# Mutating an antibody against a bacterial cupin domain protein

The starting design was an antibody Fv, with a heavy chain (HC) and a light chain (LC), modelled against a bacterial cupin domain protein.

Target sequence: MQRDQLTFRNGFRLSIANQRSQAAVMVIPPGSSEGGPDNDHRASDQWLYVVEGTGAAIVNGHRYPLKPGAIILIERGDRHELKATGRSPLKTVNLYVPPAFEDKDTPRPAGMSSQRP

Starting design: VH: QVQLQQSGPRLVRPSQTLSLTCAISGDSITSFFAAWSWIRQSPSRGLEWLGRTYVDSDGDNDYAVSVKSRITVNPDTSRNQFTLQLNSVTPEDTALYYCARRRGGHFPGGAFVFHYWGQGTLVTVSS VL: QSALTQPASVSGSPGQSITISCTGTSSEVSSYGYINWYQQHPDKAPKVLLYENSKRPSGVSSRFSGSKSGNTASLTISGLQAEDQADYHCSSKAKGTGAVFGGGTKLTVL

Here is the predicted structure of the unmutated complex.
Amino acid sequence: MQRDQLTFRNGFRLSIANQRSQAAVMVIPPGSSEGGPDNDHRASDQWLYVVEGTGAAIVNGHRYPLKPGAIILIERGDRHELKATGRSPLKTVNLYVPPAFEDKDTPRPAGMSSQRP
Amino acid sequence: QVQLQQSGPRLVRPSQTLSLTCAISGDSITSFFAAWSWIRQSPSRGLEWLGRTYVDSDGDNDYAVSVKSRITVNPDTSRNQFTLQLNSVTPEDTALYYCARRRGGHFPGGAFVFHYWGQGTLVTVSS
Amino acid sequence: QSALTQPASVSGSPGQSITISCTGTSSEVSSYGYINWYQQHPDKAPKVLLYENSKRPSGVSSRFSGSKSGNTASLTISGLQAEDQADYHCSSKAKGTGAVFGGGTKLTVL
């Protein structure tokens, strides 16, 4: 069993994980964005839940509004960008299935180094 | 367009501290997921990553093992710049020093992909 | 002493294709294999050419392509042009510590 008490300061922060899934917090300050048109997780789906704030997800060029209680599934290979459009930070909880990161700066290469696994 | 402008002395005496500044325009040092690095280049060692700092991130500064005991990288948010301090320099620290920044966002390998570079500052360590 | 080994030089004629290799030879290099490539003209800062083995930033010609097999990455330049004459550096995330760079390859266009 693992547990954590999440804090929602600006930035990206890994939480608990096992071999099958990984939790993280992403908090985007007002007027800022995360990701871009070539941002994807090649081998992990990303579940994103909005705890607080308002914003938008741009997924494969399509814009989707975000507000508290929104949940989205960004599938592996989906190119995505997240924007905080309100006056407060966009606070999100994220689940990567399978885990996408070794640490906050080091993506797991889920078959990237072995493009032919 | 992000631009990185370097400044600092070009001659430093052995045992002194090398101090360089990288001023940022076209972006904020608090830019989300930005990591601000120093890299140097010499004929004998080629390109050598020295360290980085984060602002508005949950990460600690990260330094190369070869210089970890002597290096500090500091952000200065009020001036939109960051600095390198390298203590106790020797002639082996003579190099062309660059500041660099990655593109924003989370992507595989992104932490150490340097999309923006300063113009370089050749620093000579000699008596 | 670099964890990434590149040939010191390569050469080719205009219009040809050339390949520059980058091989990881140290346990300090992440075997997960995100290799990046930089082009550096004389007296200029490096410019990212490819990242994540094969992805091109906006504005980089499709003549530049990359691949990786095992611990060896390859940069291929097709339709070689005079302005491709430069130094080429590969880099990777080191396991546990920052970035590492290859020793560099000087490309001469004959």

All structures and outcomes here were predicted computationally, and none was tested experimentally. Numbering is sequential along each chain, and antibody residues are marked HC or LC.

HC Phe32 and Phe33 in CDR-H1 lay on the target's strands around Phe12, Met26 and Glu34, while HC His106 in CDR-H3 touched target Phe12 and Phe101. Salt bridges joined HC Arg52 to target Asp105, HC Arg103 to target Asp38, and LC Lys55 to target Asp40. Each mutant was compared with the reference, meaning the best design so far.

## HC Asp58 to Gly, LC Tyr32 to Pro and LC Tyr51 to His

This mutant came out about level with the reference in the prediction. In CDR-H2, HC Gly58 gave up the aspartate's salt bridges to target Arg9 and Arg13. In the framework, LC His51 only grazed target Asp38, to which tyrosine had hydrogen-bonded, while LC Pro32 kept the packing on target Pro109. A new hydrogen bond from HC His106 to the backbone of target Lys104 may have offset the losses.

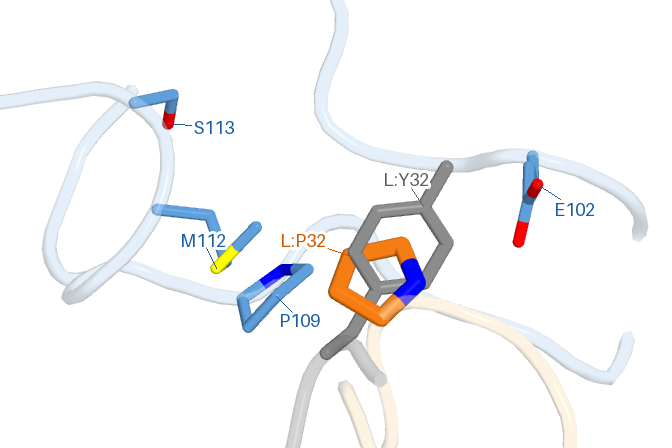
LC Tyr32 to Pro, with the old side chain gray, the new one orange, and target Glu102, Pro109, Met112 and Ser113 blue. In every panel, a dashed line is a polar contact in that particular model; the text goes by what most predictions agree on, which may be fewer bonds.

## HC Pro108 to Trp and LC Ser31 to Lys

Predicted stability hardly changed. In CDR-H3, HC Trp108 exchanged the proline's contact with target Pro107 for Phe12, Glu34, His41 and Phe101, and LC Lys31 reached target Met112. However, the pose shifted and HC His106 lost target Phe12 and Phe101, so the large ring may mostly have replaced existing packing.

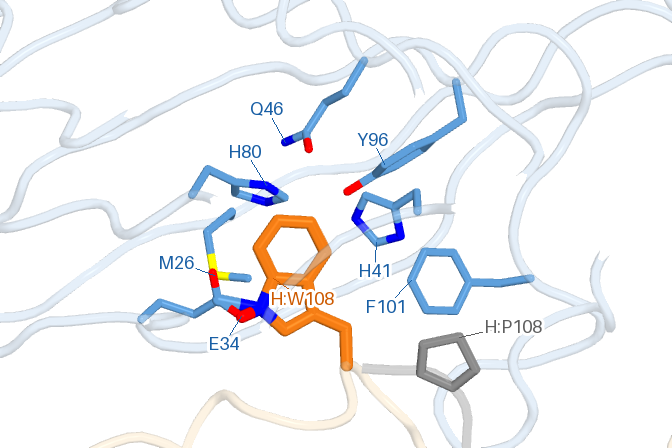
HC Pro108 to Trp near target Glu34, His41 and Phe101, with the old binder laid onto the new pose.

## HC Arg52 to Gln and LC Tyr51 to Lys

The pair was predicted to destabilize the complex. Neutral glutamine could not keep the CDR-H2 salt bridge to target Asp105, and lysine replaced the tyrosine that hydrogen-bonded to target Asp38. No reliable pose emerged, so either loss remained a possible cause.

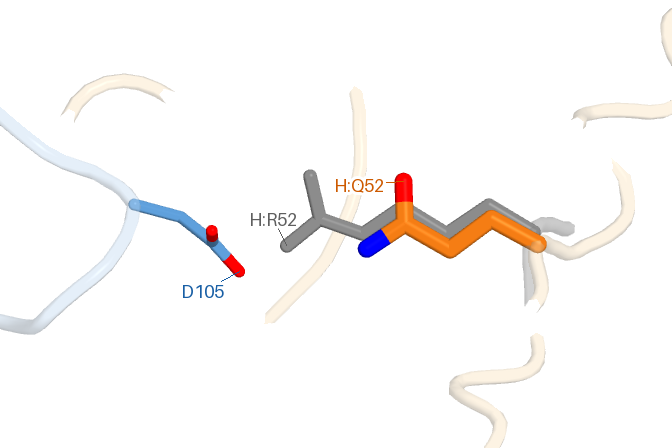
HC Arg52 to Gln beside target Asp105.

## HC Arg103 to Asn and HC Gly105 to Gln

These CDR-H3 mutations came out behind in the prediction, with an uncertain pose. Asparagine lacked the charge and reach that had paired HC Arg103 with target Asp38. HC Gly105 had made no steady contact, but adding a side chain may have restricted the loop's shape.

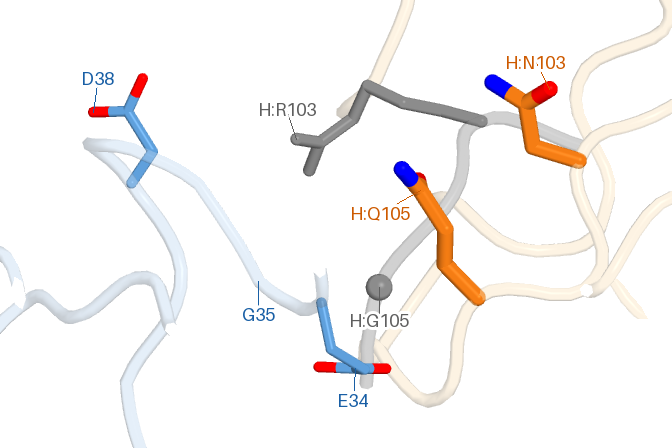
HC Gly105 to Gln and HC Arg103 to Asn near target Glu34, Gly35 and Asp38.

## HC Phe33 to Tyr, HC Gly105 to Tyr and LC Lys93 to Arg

The prediction put this mutant behind and could not place it confidently. HC Phe33 had packed against target Phe12, Met26 and Glu34, where an added hydroxyl might be costly to bury. A ring replacing HC Gly105 could also have interfered, as could changing LC Lys93, which had rested on target Thr106.

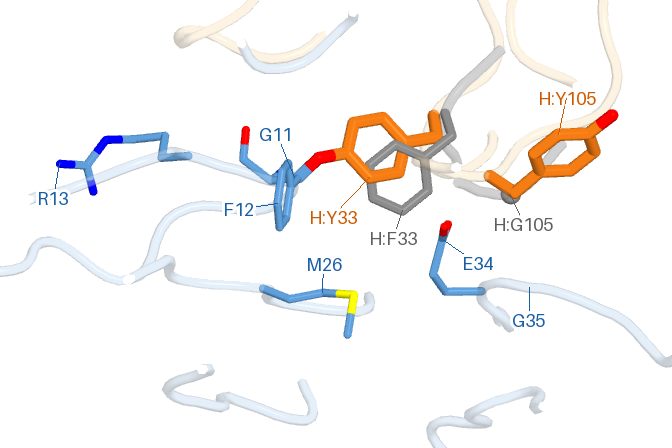
HC Phe33 to Tyr and HC Gly105 to Tyr near target Phe12, Met26, Glu34 and Gly35.

## HC Phe33 to Tyr, LC Tyr32 to Asp and LC Tyr51 to Gly

Together these were predicted to destabilize the complex. Besides adding the same hydroxyl, they removed the LC tyrosines that had met target Pro109 and Asp38. HC Tyr33 had now appeared in two losing mutants, but it was never isolated, and no dependable pose showed its effect.

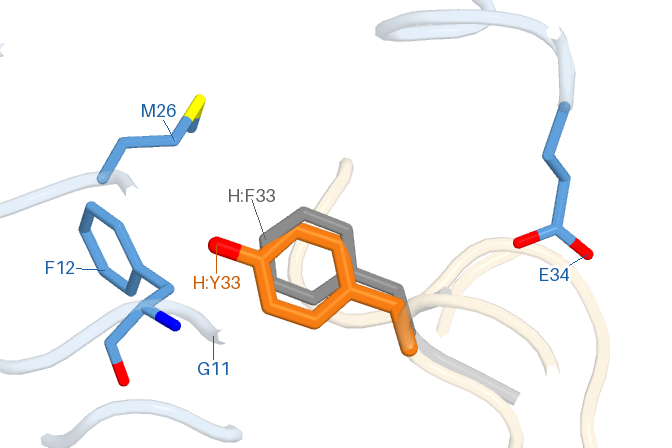
HC Phe33 to Tyr among target Gly11, Phe12, Met26 and Glu34.

## HC Arg52 to Glu and LC Tyr34 to Gly

This mutant fell far behind in the prediction. Its pose was unresolved, but glutamate would be expected to repel target Asp105, the arginine's former partner. Glycine also removed a CDR-L1 ring from target Pro109, which may have compounded the cost.

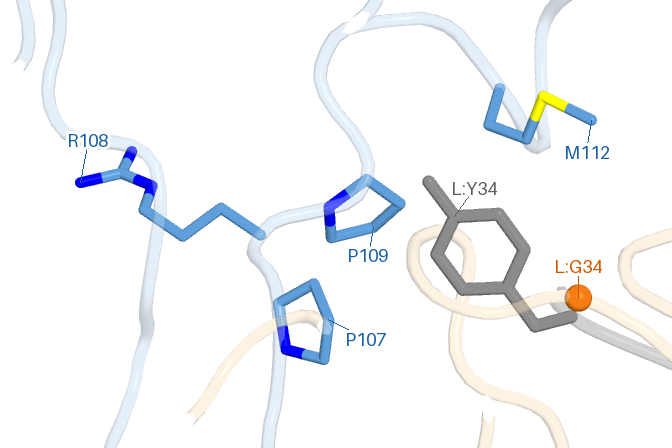
LC Tyr34 to Gly near target Pro107, Arg108 and Pro109, with the mutant laid onto the earlier pose.

## HC Arg52 to Tyr, LC Ser31 to Asp and LC Lys55 to Arg

A less stable complex was predicted, without a trustworthy pose. Tyrosine removed the positive charge facing target Asp105. In CDR-L2, LC Lys55 had paired with target Asp40 close to target Arg42, where a bulkier cation might fit poorly. LC Ser31 had no steady contact to lose.

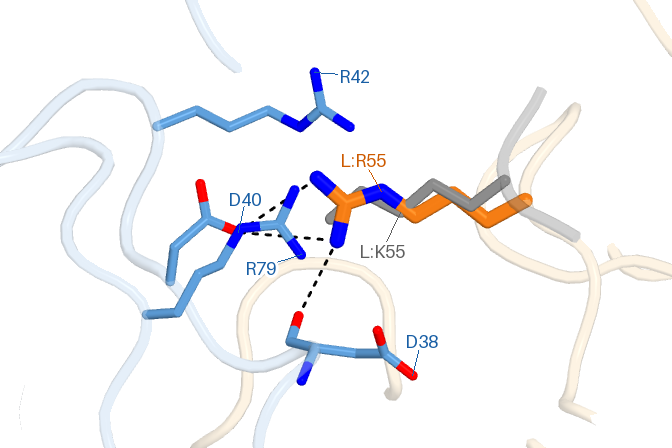
LC Lys55 to Arg near target Asp38, Asp40, Arg42 and Arg79.

## HC Asp60 to Lys and HC Phe107 to Met

The prediction was roughly a tie. HC Met107 packed against target Asn39, which phenylalanine had only brushed, while HC position 60 still had no steady partner. The pose shifted and HC Asp58 lost its salt bridges, perhaps cancelling any gain.

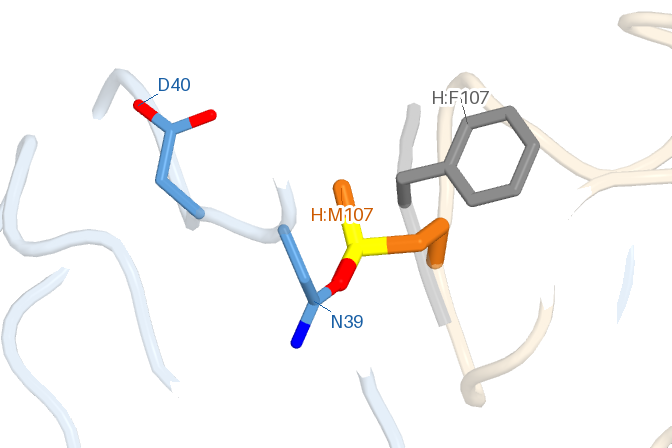
HC Phe107 to Met beside target Asn39 and Asp40.

## HC Tyr54 to Lys and HC Gly59 to Trp

These CDR-H2 mutations left predicted stability about the same. HC Lys54 replaced packing on target Asp105 with a salt bridge, but also sat near the like-charged target Lys104. In the shifted pose, HC Arg52 lost its own bridge to that aspartate, suggesting a simple exchange of partners. HC Trp59 found no lasting contact.

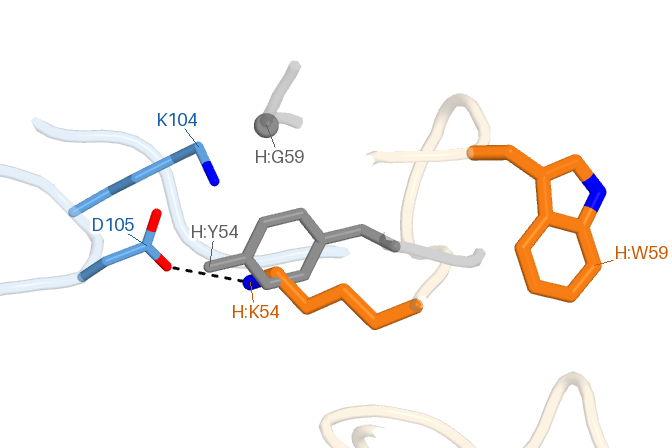
HC Tyr54 to Lys and HC Gly59 to Trp near target Lys104 and Asp105.

## HC His106 to Met and HC Ala111 to Glu

This pair was predicted to destabilize the complex greatly. Methionine replaced the ring lying on target Phe12 and Phe101. HC Ala111 had made no steady contact, but glutamate there may have brought negative charge too near target Asp105. The pose was too uncertain to distinguish these explanations.

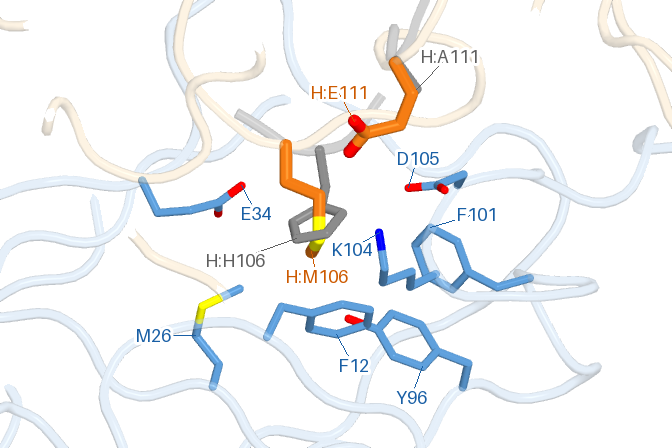
HC His106 to Met and HC Ala111 to Glu near target Phe12, Phe101, Lys104 and Asp105.

## HC Gly59 to Tyr and LC Tyr51 to His

This mutant came out ahead in the prediction and replaced the starting design as the reference. Where glycine had made no steady contact, HC Tyr59 packed against target Arg13 and Lys104 and hydrogen-bonded to the backbone of target Phe12. Tyrosine plausibly suited this spot because its ring can lie along long side chains while its hydroxyl reaches a backbone, a combination the earlier tryptophan lacked. LC His51 again only grazed target Asp38.

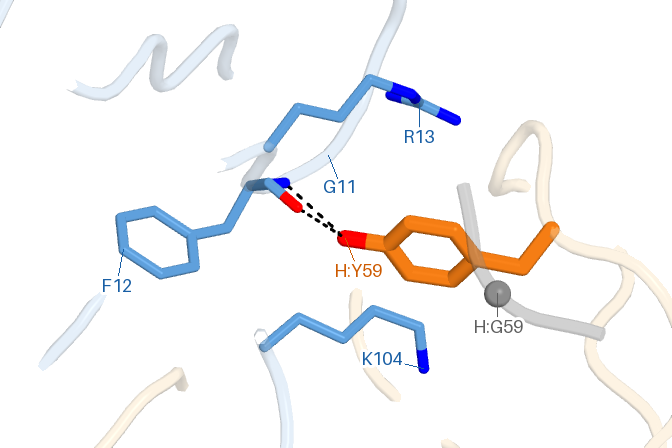
HC Gly59 to Tyr among target Gly11, Phe12, Arg13 and Lys104.

## HC Tyr59 to Gly and LC Ser31 to Gly

The prediction placed this mutant behind the new reference. The HC Tyr59 contacts vanished, and a new salt bridge from HC Asp60 to target Lys104 apparently did not compensate. LC position 31 touched the target only lightly before and after, making the lost tyrosine the likelier cause.

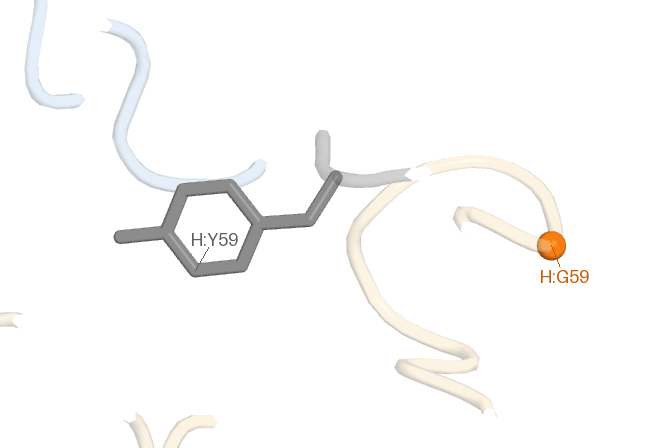
HC Tyr59 to Gly, with the old binder laid onto the new pose and no target residue close enough to draw.

## HC Tyr59 to Gly, HC Phe107 to Met and HC Pro108 to Met

These mutations were predicted to destabilize the complex, so HC Tyr59 stayed. Glycine again forfeited its contacts, and the methionines offered little in return. HC Met107 merely brushed target Glu34 and Asn39, while HC Met108 kept the proline's contact with target His41 but lost target Pro107.

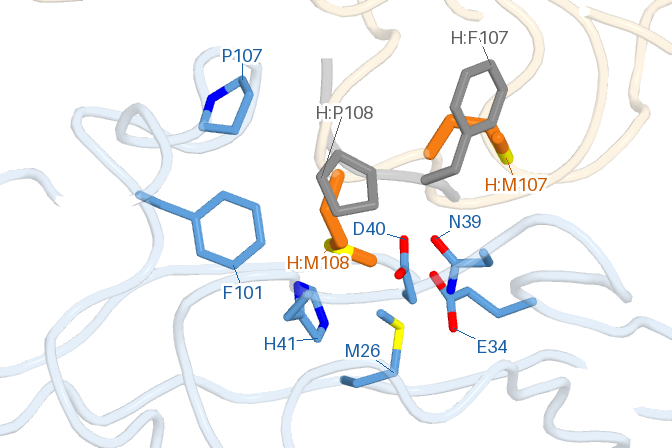
HC Pro108 to Met and HC Phe107 to Met near target Glu34, Asn39, His41 and Pro107.

## HC Ser57 to Thr and HC Pro108 to Trp

The pair was predicted to stabilize the complex, and both mutations entered the reference. HC Thr57, with its extra methyl group, packed against target Asn10, which serine had only skimmed. HC Trp108 traded target His41 and Pro107 for a broad surface formed by Asn39, Arg42, His80 and Phe101. The same tryptophan had earlier been part of a tie, so any benefit probably depended on the pose and accompanying residues.

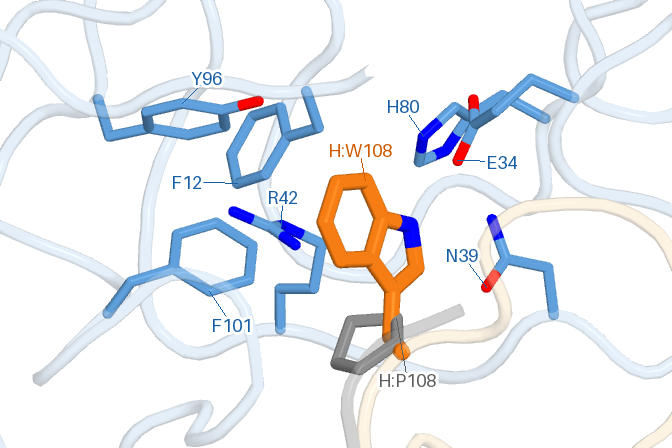
HC Pro108 to Trp among target Asn39, Arg42, His80 and Phe101.

## HC His106 to Ser, HC Phe107 to Ile and HC Ala111 to Gly

In the prediction, this mutant came out ahead and became the reference. HC His106 had by then only grazed the target, so serine probably sacrificed little. Unlike the disengaged phenylalanine, HC Ile107 packed against the hydrophobic target Phe12, Met26 and Phe101, with a backbone hydrogen bond to target Glu34.

HC Gly111 replaced alanine's packing on target Asp105 with a hydrogen bond between backbones, and HC Trp108 gained target Tyr96 and Ala100. The loop appeared to fit better as a whole, although no single mutation could be credited.

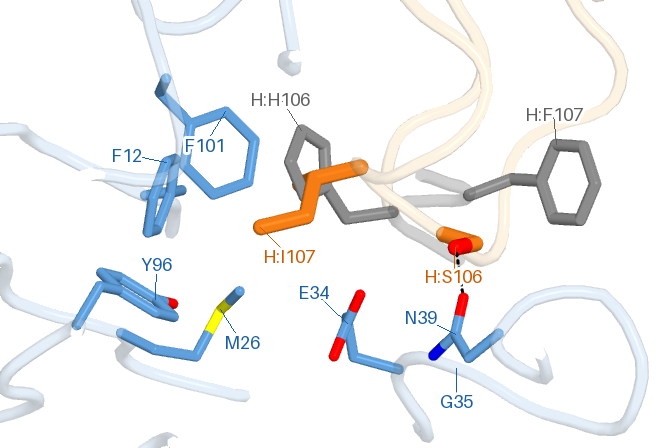
HC Phe107 to Ile and HC His106 to Ser near target Phe12, Met26, Glu34 and Phe101.

## What this target wants from a binder

That last mutant was the best overall, far ahead of the start in the prediction and with a confidently modelled interface. It carried HC Thr57, Tyr59, Ser106, Ile107, Trp108 and Gly111, together with LC His51.

Final design: VH: QVQLQQSGPRLVRPSQTLSLTCAISGDSITSFFAAWSWIRQSPSRGLEWLGRTYVDTDYDNDYAVSVKSRITVNPDTSRNQFTLQLNSVTPEDTALYYCARRRGGSIWGGGFVFHYWGQGTLVTVSS VL: QSALTQPASVSGSPGQSITISCTGTSSEVSSYGYINWYQQHPDKAPKVLLHENSKRPSGVSSRFSGSKSGNTASLTISGLQAEDQADYHCSSKAKGTGAVFGGGTKLTVL

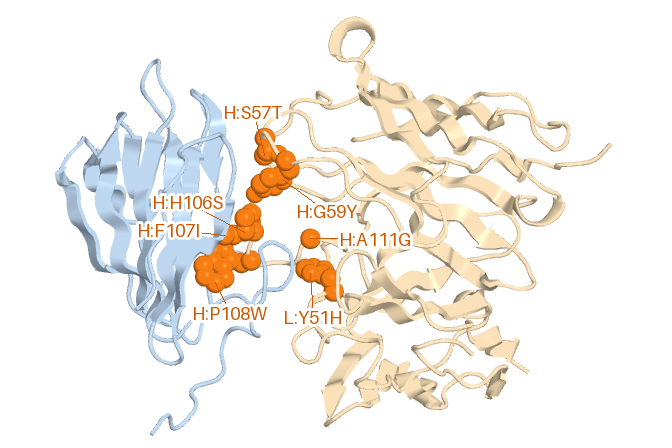
The final complex, with the target pale blue, the binder pale orange, and side chains that differ from the start as orange spheres.

The predictions favored hydrophobic cover for target Phe12, Met26 and Phe101, supplied by HC Phe33 and Ile107. This was flanked by HC Phe32 on the strands and the broad ring of HC Trp108 against target His80 and Tyr96. They also favored tyrosine at HC 59, combining packing with a hydrogen bond, and glycines at HC 105 and 111, where the two backbones met. Positive side chains at HC 52, LC 55 and LC 93 matched target Asp105, Asp40 and Asp103, respectively.

The predictions argued against replacing HC Arg52, especially with an acid, or removing HC Tyr59. Mutants with tyrosine at HC 33, larger residues at HC 105 or glutamate at HC 111 also came out behind, though always alongside other mutations that may have shared the responsibility.